Engineer: A loop phenylalanine touched by both antibody chains marks this site on the YtkA-like domain-containing protein from Solibacillus.

The target sequence is: MKRLLLTVLLLTGCSAQANETLDVTLNASKSELEAFEPVTITATVMYNGKPIQNDVEIEFELINPTGNAIGSVTPDTSGDGKYAIETSFDGTGIYKVISHVSYGQLHEMPEIEVKLK

The starting Fv is: VH: EVQLVESGGGLVQPGGSLRLSCAASGFTFRMAYMNWVRQAPGKGLEWVGEIGPSYRDSTTHYAESVKGRFTISRDDSKNSLYLQMNSLKTEDTAVYYCARLQGPLLVKLTKKPKKDPWGQGTTVTVSS VL: DIVMTQTPLSLSVTPGQPASISCKSSQSLENSFGDSSLNWVLQKPGQSPQRLIYEASNRDSGVPDRFSGSGSGTDFTLKISRVEAEDVGVYYCMQTFDLPTFGQGTKLEIK

This is the structural model for those sequences.
């Protein structure tokens, strides 16, 4: 699949103004899974210490153990700055989930690993 | 509101060049795979090509019928997609649409996918 | 390229009656989870295309429940349980398993 052959290394986003902070953290409901076991990945998005729900651009990128992108999805919001997906994986190894977040000129790309046995 | 608006269509002679633009709003353009699709008069839809997001090195792919003549580019700072068409032929006469098309998912998700927005189209006529 | 073949290419239907459109792909569109990357797209007269169905059977938001998609792998069907005047247009199947390709289209008319 030509769409899946590209590996991209992303640098941190740029700051729009000196006194603004965009903090994004990722959490997985379980860090070690069996194949096809569901897992929830949640991003918590904070602007200057407060959770934000409006004007946030967010995508989750899913990376397989060989470093190839295998999916991209816009998460649902559950309130209080939280954005989540439920997913499962079919192979063994270490998968990565990268949260691509923009708020105005601010960008953040935290990642988390999930291991499949 | 998600919107895609094409512009730049017109009448051009065979062998000529034309540049189409697509202005995007209402979604995270920089993360999207963007596509051009065309429709010749009285015919069906034909995929022309795609460009991936910048974090995927903005990699392009083209239909064989346009490869080497058409170039897709993007400017994420302007939320804009472009189609440069060179060495135009009469068979390139069509309405050209820009669209966001969702690629395959190699994982199982419970989240519903985003809409696949299409623009209104811009008409290119290649005629002597 | 994955070749998409639609049948029929034209339908003329009495309002209130059902319609059925078949789409076959030259190779499987199914991933390891059993989901097929098959979409149904409607182009109403004078309008841009719009997606109705994704992953073979899921309706997009705002699409009436008289539209249903079924099938997997290589064989897919779009059904309209009760055709209405607003359903007139050309229906395309489109695969996104690889670089997108379209079926020939099926023109639906009211008789």
């Amino acid at each position: 699949m030509k769409r899946l052959l590209l590996t991209v290394l992303l640098l941190t986003g740029c700051s729009a103004q000196a006194n603004e902070t965009l903090d994004v953290t990722l959490n997985a409901s379980k860090s070690e899974l069996e194949a096809f076991e569901p897992v929830t990945i949640t991003a918590t998005v904070m602007y200057n210490g407060k959770p934000i729900q409006n004007d946030v651009e967010i995508e989750f990128e899913l990376i397989n153990p060989t470093g190839n992108a295998i999916g991209s999805v816009t998460p649902d919001t559950s309130g209080d700055g939280k954005y989540a997906i439920e997913t499962s994986f079919d192979g063994t190894g270490i998968y990565k989930v990268i949260s691509h977040v923009s708020y105005g000129q601010l960008h953040e790309m935290p990642e988390i690993e999930v291991k499949l046995k | 509101e998600v919107q895609l608006v094409e512009s730049g269509g017109g009448l051009v002679q065979p062998g000529g060049s034309l540049r189409l633009s697509c202005a995007a709003s209402g979604f995270t353009f920089r993360m999207a795979y963007m596509n051009w699709v065309r429709q010749a008069p009285g015919k069906g839809l034909e995929w022309v090509g795609e460009i991936g997001p910048s974090y995927r090195d903005s990699t392009t792919h083209y239909a064989e019928s346009v490869k080497g003549r058409f170039t897709i580019s993007r400017d994420d700072s302007k939320n804009s997609l472009y189609l440069q068409m060179n060495s135009l032929k009469t068979e390139d006469t069509a309405v050209y649409y820009c669209a966001r098309l969702q690629g395959p998912l190699l994982v199982k998700l419970t989240k519903k996918p985003k809409k696949d927005p299409w623009g209104q189209g811009t008409t290119v006529t290649v005629s002597s | 390229d994955i070749v998409m073949t639609q049948t029929p290419l034209s339908l003329s239907v009495t309002p209130g009656q059902p319609a059925s459109i078949s789409c076959k792909s030259s190779q499987s569109l199914e991933n390891s989870f059993g989901d097929s990357s098959l979409n149904w797209v409607l182009q109403k007269p004078g309008q841009s295309p719009q997606r109705l169905i994704y992953e073979a059977s899921n309706r997009d938001s705002g699409v009436p429940d008289r539209f249903s998609g079924s099938g997997s792998g290589t064989d897919f069907t779009l059904k309209i349980s009760r055709v209405e005047a607003e359903d007139v247009g050309v229906y395309y199947c489109m695969q996104t398993f690889d670089l997108p390709t379209f079926g020939q289209g099926t023109k639906l008319e009211i008789k």

Analyst: That is F89, contacted by VH V107 and VL F33. Binder residues carry VH or VL, unlabelled residues are the target's, and numbering is sequential along each chain. The structures and outcomes here are all predictions, with no measured affinities behind them.

Engineer: The start is our baseline, and any variant that outranks it takes its place. What does VH L105->T do in CDR-H3, where the leucine rests on G71?

Analyst: It ranks lower. The variant has no reliably modelled position on the target, so its contacts are unknown. A glycine leaves its strand's backbone exposed, and leucine may cover that flat patch better than a short, polar threonine.

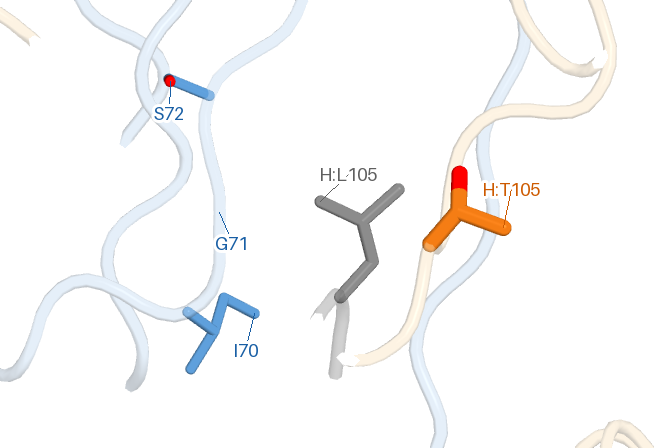
VH L105->T near I70, G71 and S72, with the old side chain gray, the new one orange and target residues blue. The close-ups each come from a single predicted structure, whose polar contacts are dashed; the description keeps to bonds found in a majority of the models.

Engineer: Further along CDR-H3, VH L109 packs against V73. How does VH L109->V fare?

Analyst: Predicted binding is much stronger, and this becomes the baseline. Valine keeps the V73 contact while the pose shifts: VH M31 now reaches E57 and I58, and VH Y55 hydrogen-bonds to S72. The shorter, beta-branched side chain probably suits a stretch that pairs with a target strand, letting the other loops settle.

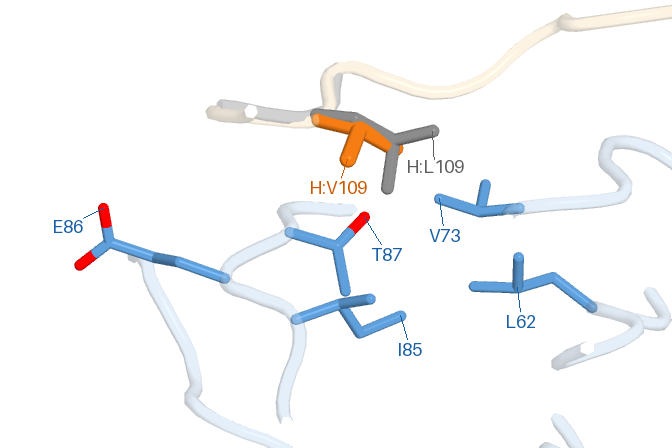
VH L109->V among target residues L62, V73, I85, E86 and T87.

Engineer: VH L106 lies against I70, and their backbones share a hydrogen bond. What about VH L106->Y?

Analyst: Computed binding goes down. Tyrosine keeps both interactions, though VH M31 loses touch with E57. The local contacts don't explain the drop.

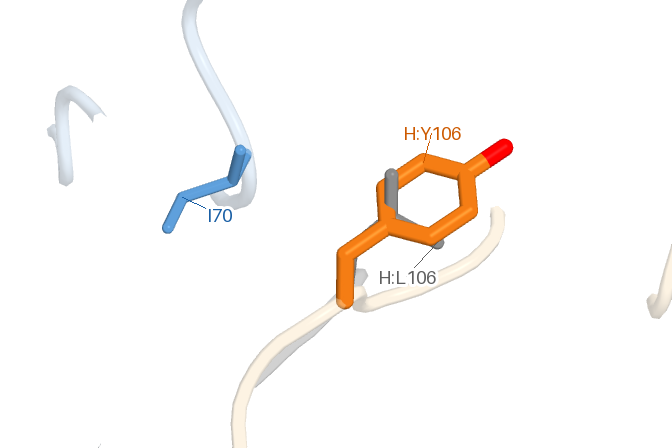
VH L106->Y beside target I70.

Engineer: The next trial combines VH Y55->H, VH R56->V, VH Q102->L and VH K114->R. What do the old residues touch, and what happens?

Analyst: In CDR-H2, VH Y55 contacts E61 and H100 and bonds to S72, while VH R56 salt-bridges E61 and rests on A69. In CDR-H3, VH Q102 grazes S72 and VH K114 hydrogen-bonds to T74. With the mutations, the modelled interface deteriorates. Histidine touches and bonds to E61, but valine only brushes A69, leucine has no lasting contact, and arginine skims S72 and T74. The pose moves, costing CDR-H1 its packing against E57 and I58. The lost salt bridge may matter, but no mutation can be singled out.

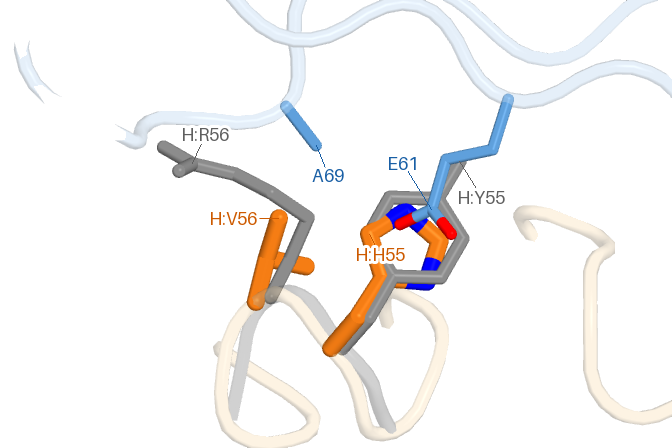
VH Y55->H and VH R56->V near target E61 and A69, with the old binder laid onto the new pose.

Engineer: VH R30, in CDR-H1, only just reaches E57 and S102. What comes of VH R30->L?

Analyst: It is predicted to diminish binding. Leucine brushes H107, VH M31 loses E57 and I58, and VH Y55 loses its bond to S72. A positive charge may help near this acidic strand even without close contact.

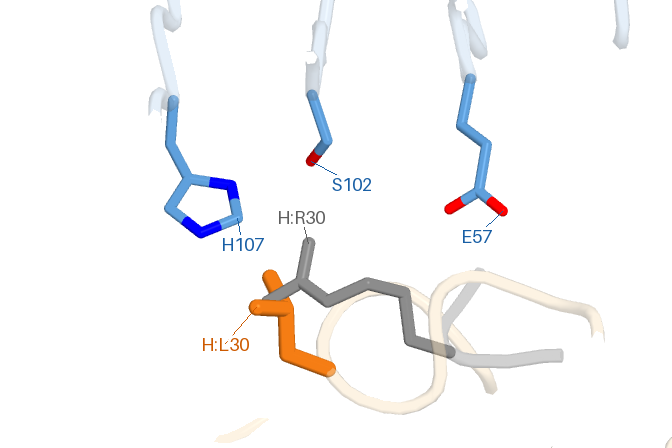
VH R30->L with target E57, S102 and H107.

Engineer: And VH K114->Q alone, replacing the lysine that hydrogen-bonds to T74?

Analyst: Computed binding is essentially unchanged, so the baseline stays. Glutamine makes only glancing contact with T74, and VH K111 loses a salt bridge to D76. Neither interaction seems decisive here.

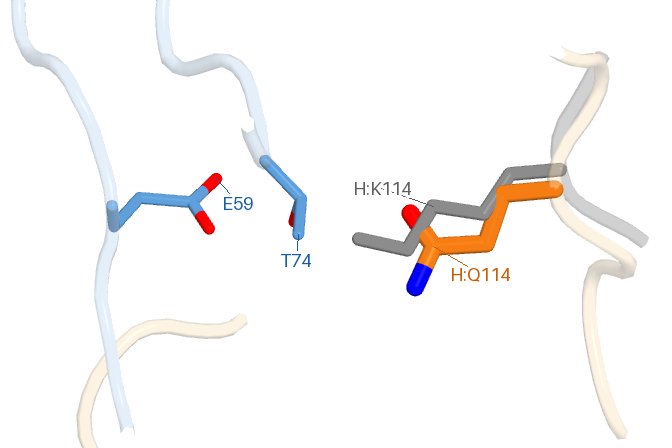
VH K114->Q near target E59 and T74.

Engineer: VH M31 in CDR-H1 lies across E57, I58, E59 and H100. Where does VH M31->Q rank?

Analyst: Far lower. Glutamine retains only H100, and the bond from VH Y55 to S72 goes. The two side chains are similar in length, which suggests this spot needs a nonpolar surface against the histidine ring and the glutamates' carbon stems.

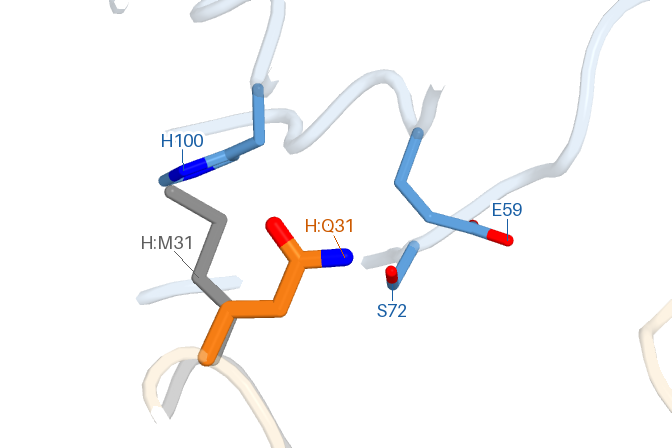
VH M31->Q near target E59, S72 and H100, with the old binder laid onto the new pose.

Engineer: VH P104 in CDR-H3 lightly touches I70, G71 and S72. What is the effect of VH P104->D?

Analyst: Predicted binding is much weaker, and no dependable pose emerges. Proline may hold the loop in shape, while aspartate would loosen it and bring negative charge toward an acidic target.

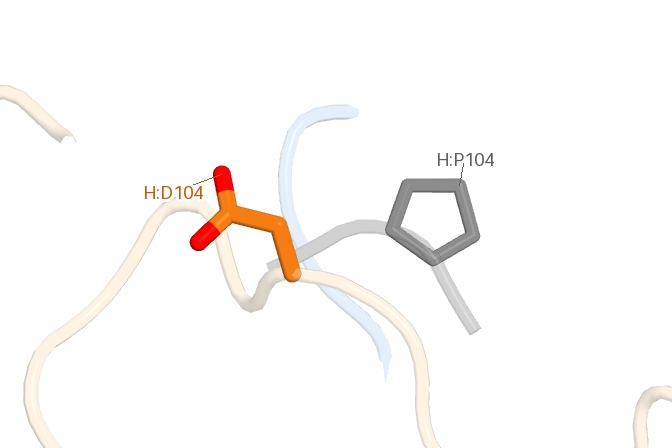
VH P104->D laid onto the earlier pose, with no target residue close enough to draw.

Engineer: Back at the methionine spanning E57, I58, E59 and H100, what does VH M31->L give?

Analyst: The modelled interface deteriorates. Leucine holds E59 and H100 but misses E57 and I58, and VH Y55 again loses its S72 bond. The penalty is smaller than with glutamine, so nonpolar character probably helps, with methionine's flexible reach adding something more.

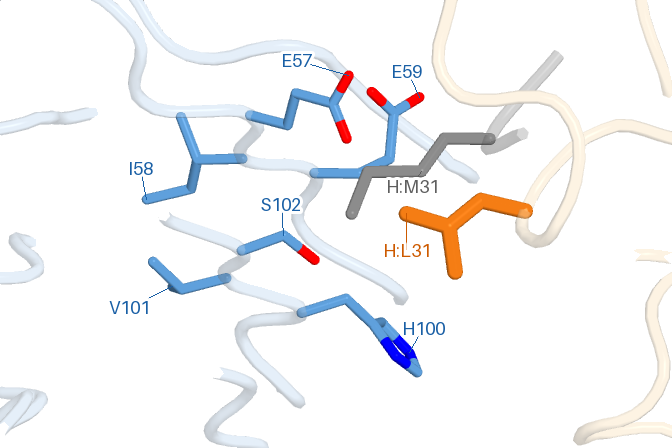
VH M31->L with target E57, I58, E59 and H100.

Engineer: VH T110 in CDR-H3 pairs its backbone with that of E86. How about VH T110->V?

Analyst: That ranks lower. Valine keeps the pairing and packs against E86, but VH M31 slips off E57 and I58. The shapes are nearly identical, so threonine's hydroxyl may be the better neighbour for a glutamate.

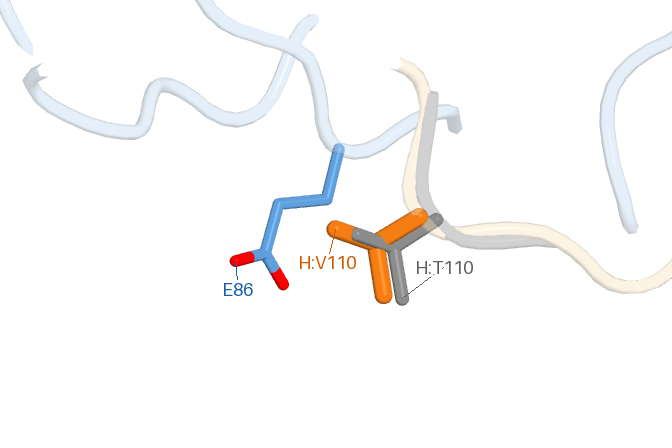
VH T110->V beside target E86.

Engineer: VH R56 has its salt bridge to E61 and its contact with A69. What happens with VH R56->W?

Analyst: Computed binding goes down. Tryptophan hydrogen-bonds to E61 and covers E61, I63 and A69, and VH Y55 gains I98 and M109. However, VH M31 loses E57 and I58, and VH Y55 its S72 bond. The added packing apparently cannot repay those losses and the missing charge pair.

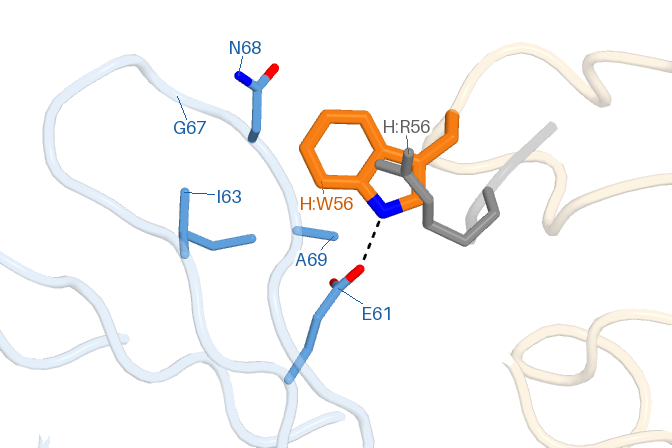
VH R56->W near target E61, I63 and A69.

Engineer: Take VH R30->M, VH V109->P, VH T110->V and VL S32->D together. The old VH residues respectively graze E57 and S102, pack against V73, and pair with E86. VL S32, in CDR-L1, touches and hydrogen-bonds to D90.

Analyst: The set is predicted to diminish binding sharply, leaving no trustworthy placement. Proline could disrupt the strand pairing and aspartate could repel D90. VH T110->V is already unfavorable alone, but each mutation's share is unknown.

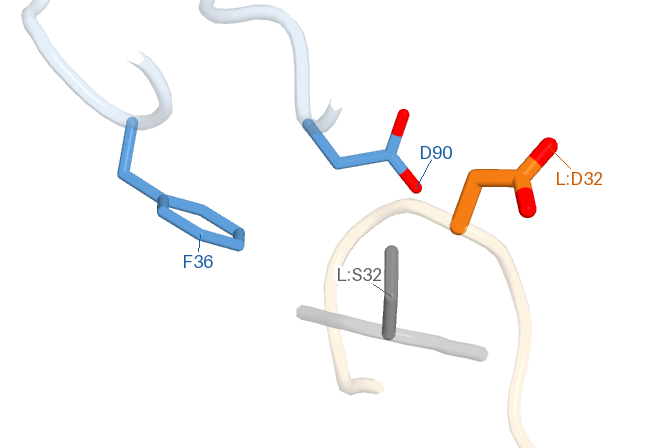
VL S32->D near target F36 and D90, laid onto the earlier pose.

Engineer: Another trial joins VH T28->R, VH V109->Y, VH K114->Y and VL S32->D. The old residues contact E57, V73, T74 and D90, in that order. How does it compare?

Analyst: It ranks far below the baseline, with a pose too uncertain to read. Tyrosine may crowd V73, consistent with valine outranking leucine there, and aspartate again risks repelling D90. Neither effect is isolated.

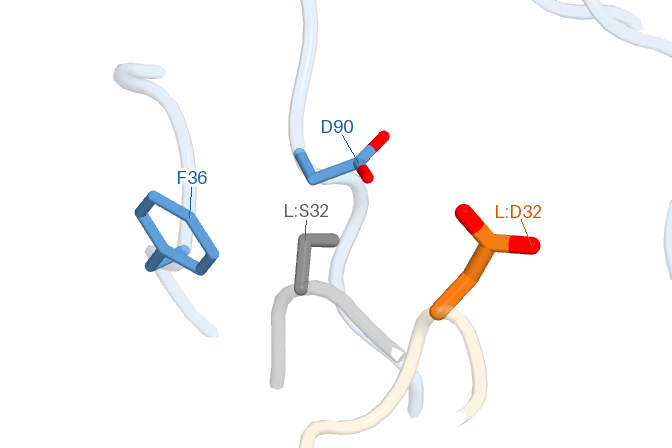
VL S32->D in this combination, laid onto the earlier pose beside target F36 and D90.

Engineer: VH K111 in CDR-H3 rests on V73, bonds to the T74 backbone and salt-bridges D76. What follows from VH K111->D?

Analyst: Computed binding goes down steeply, and the complex cannot be modelled with confidence. The salt bridge disappears at little cost in the VH K114->Q trial, so repulsion from D76, or losing lysine's other contacts, is the likelier cause.

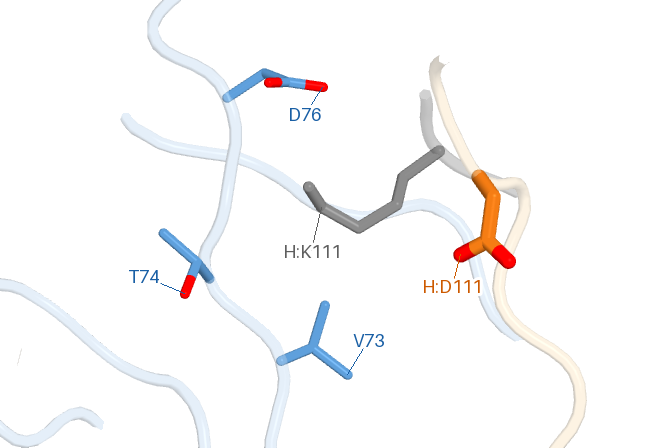
VH K111->D with target V73, T74 and D76.

Engineer: VH T28 in CDR-H1 sits against E57. What does VH T28->S do?

Analyst: The modelled interface improves, and serine joins the baseline. It still touches E57, while VH R30 now packs there too, VH M31 adds V101, and VH Q102 bonds to the S72 backbone. Removing a methyl group may let the loop fit more closely against the strand.

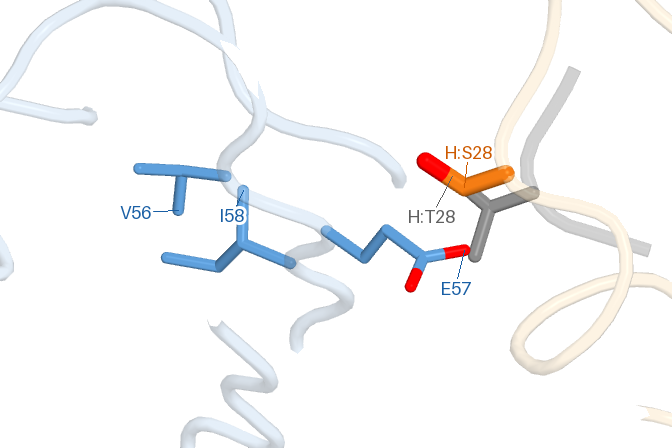
VH T28->S beside target V56, E57 and I58.

Engineer: Now consider VH R30->N, VH K111->Y, VL S32->L and VL F33->V.

Analyst: In this baseline, VH R30 salt-bridges E57, and VH K111 engages D76 and the T74 backbone. VL S32 bonds to D90, and VL F33 nestles against F36, S88, F89 and D90. Predicted binding is far weaker after the swaps, with no credible pose. Removing charge pairs, a hydroxyl and an aromatic ring probably undermines several parts of the site, though their roles can't be separated.

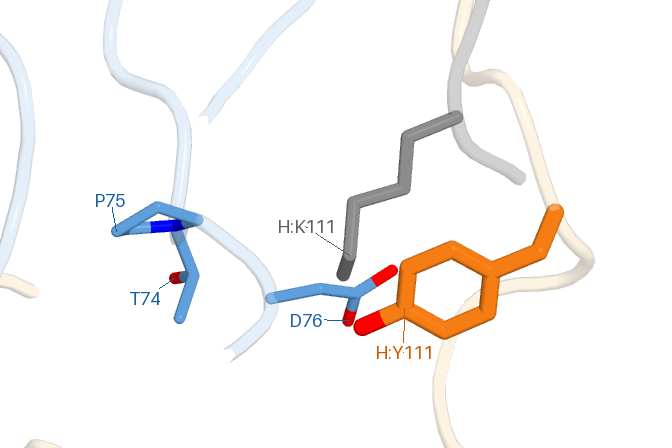
VH K111->Y near target T74, P75 and D76, laid onto the earlier pose.

Engineer: What about VH G52->Q in CDR-H2, VH G103->P and VH K112->Y in CDR-H3, and VL F97->W in CDR-L3? None of the old residues touches the target consistently.

Analyst: Together they are predicted to boost binding, and all are kept. The new residues make no stable target contact either. Elsewhere, VH Y33 gains a hydrogen bond to S72 and VH L105 settles on G71, while VH Q102 and VH P104 lose their bonds to the S72 backbone. Replacing glycines may stiffen the loops, but the contacts offer no clear explanation, and the credit belongs to the set.

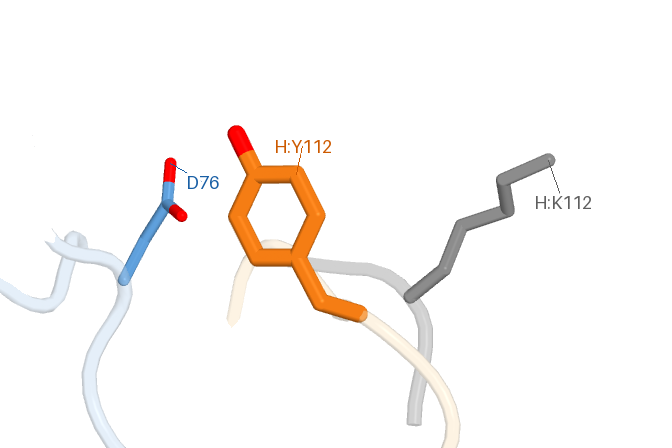
VH K112->Y near target D76.

Engineer: Which design is best overall?

Analyst: That one, carrying VH T28->S, VH G52->Q, VH G103->P, VH L109->V, VH K112->Y and VL F97->W. It ranks far higher than the start, and its interface is confidently predicted.

Its sequence is: VH: EVQLVESGGGLVQPGGSLRLSCAASGFSFRMAYMNWVRQAPGKGLEWVGEIQPSYRDSTTHYAESVKGRFTISRDDSKNSLYLQMNSLKTEDTAVYYCARLQPPLLVKVTKYPKKDPWGQGTTVTVSS VL: DIVMTQTPLSLSVTPGQPASISCKSSQSLENSFGDSSLNWVLQKPGQSPQRLIYEASNRDSGVPDRFSGSGSGTDFTLKISRVEAEDVGVYYCMQTWDLPTFGQGTKLEIK

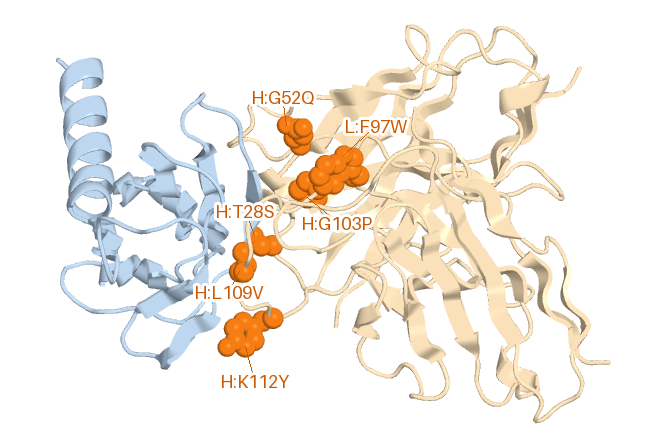
The whole final complex, with the target pale blue, the binder pale orange and side chains that differ from the start as orange spheres.

Engineer: So what does this target want from a binder?

Analyst: The predictions favor a CDR-H3 that pairs with the target's backbone, through VH L106 at I70, VH K108 at S88 and VH T110 at E86. Nonpolar side chains back this up: VH L105 on G71, VH V107 on I70 and F89, and especially a compact VH V109 on V73.

Along the acidic strand, they favor a small VH S28 and a positive VH R30 at E57, a flexible, nonpolar VH M31 reaching H100, and a positive VH R56 at E61. VH Y33 and VH Y55 bond to S72, while VL S32 and VL F33 offer a hydroxyl and an aromatic ring to the loop around F89 and D90.

They argue against aspartate in place of VH P104 or VH K111, a polar substitute for VH M31, removing the hydroxyl of VH T110, and bulky aromatics replacing VH R56 or VH L106. Loop residues without direct contacts count too, since modelled binding appears to depend on how all the loops seat together.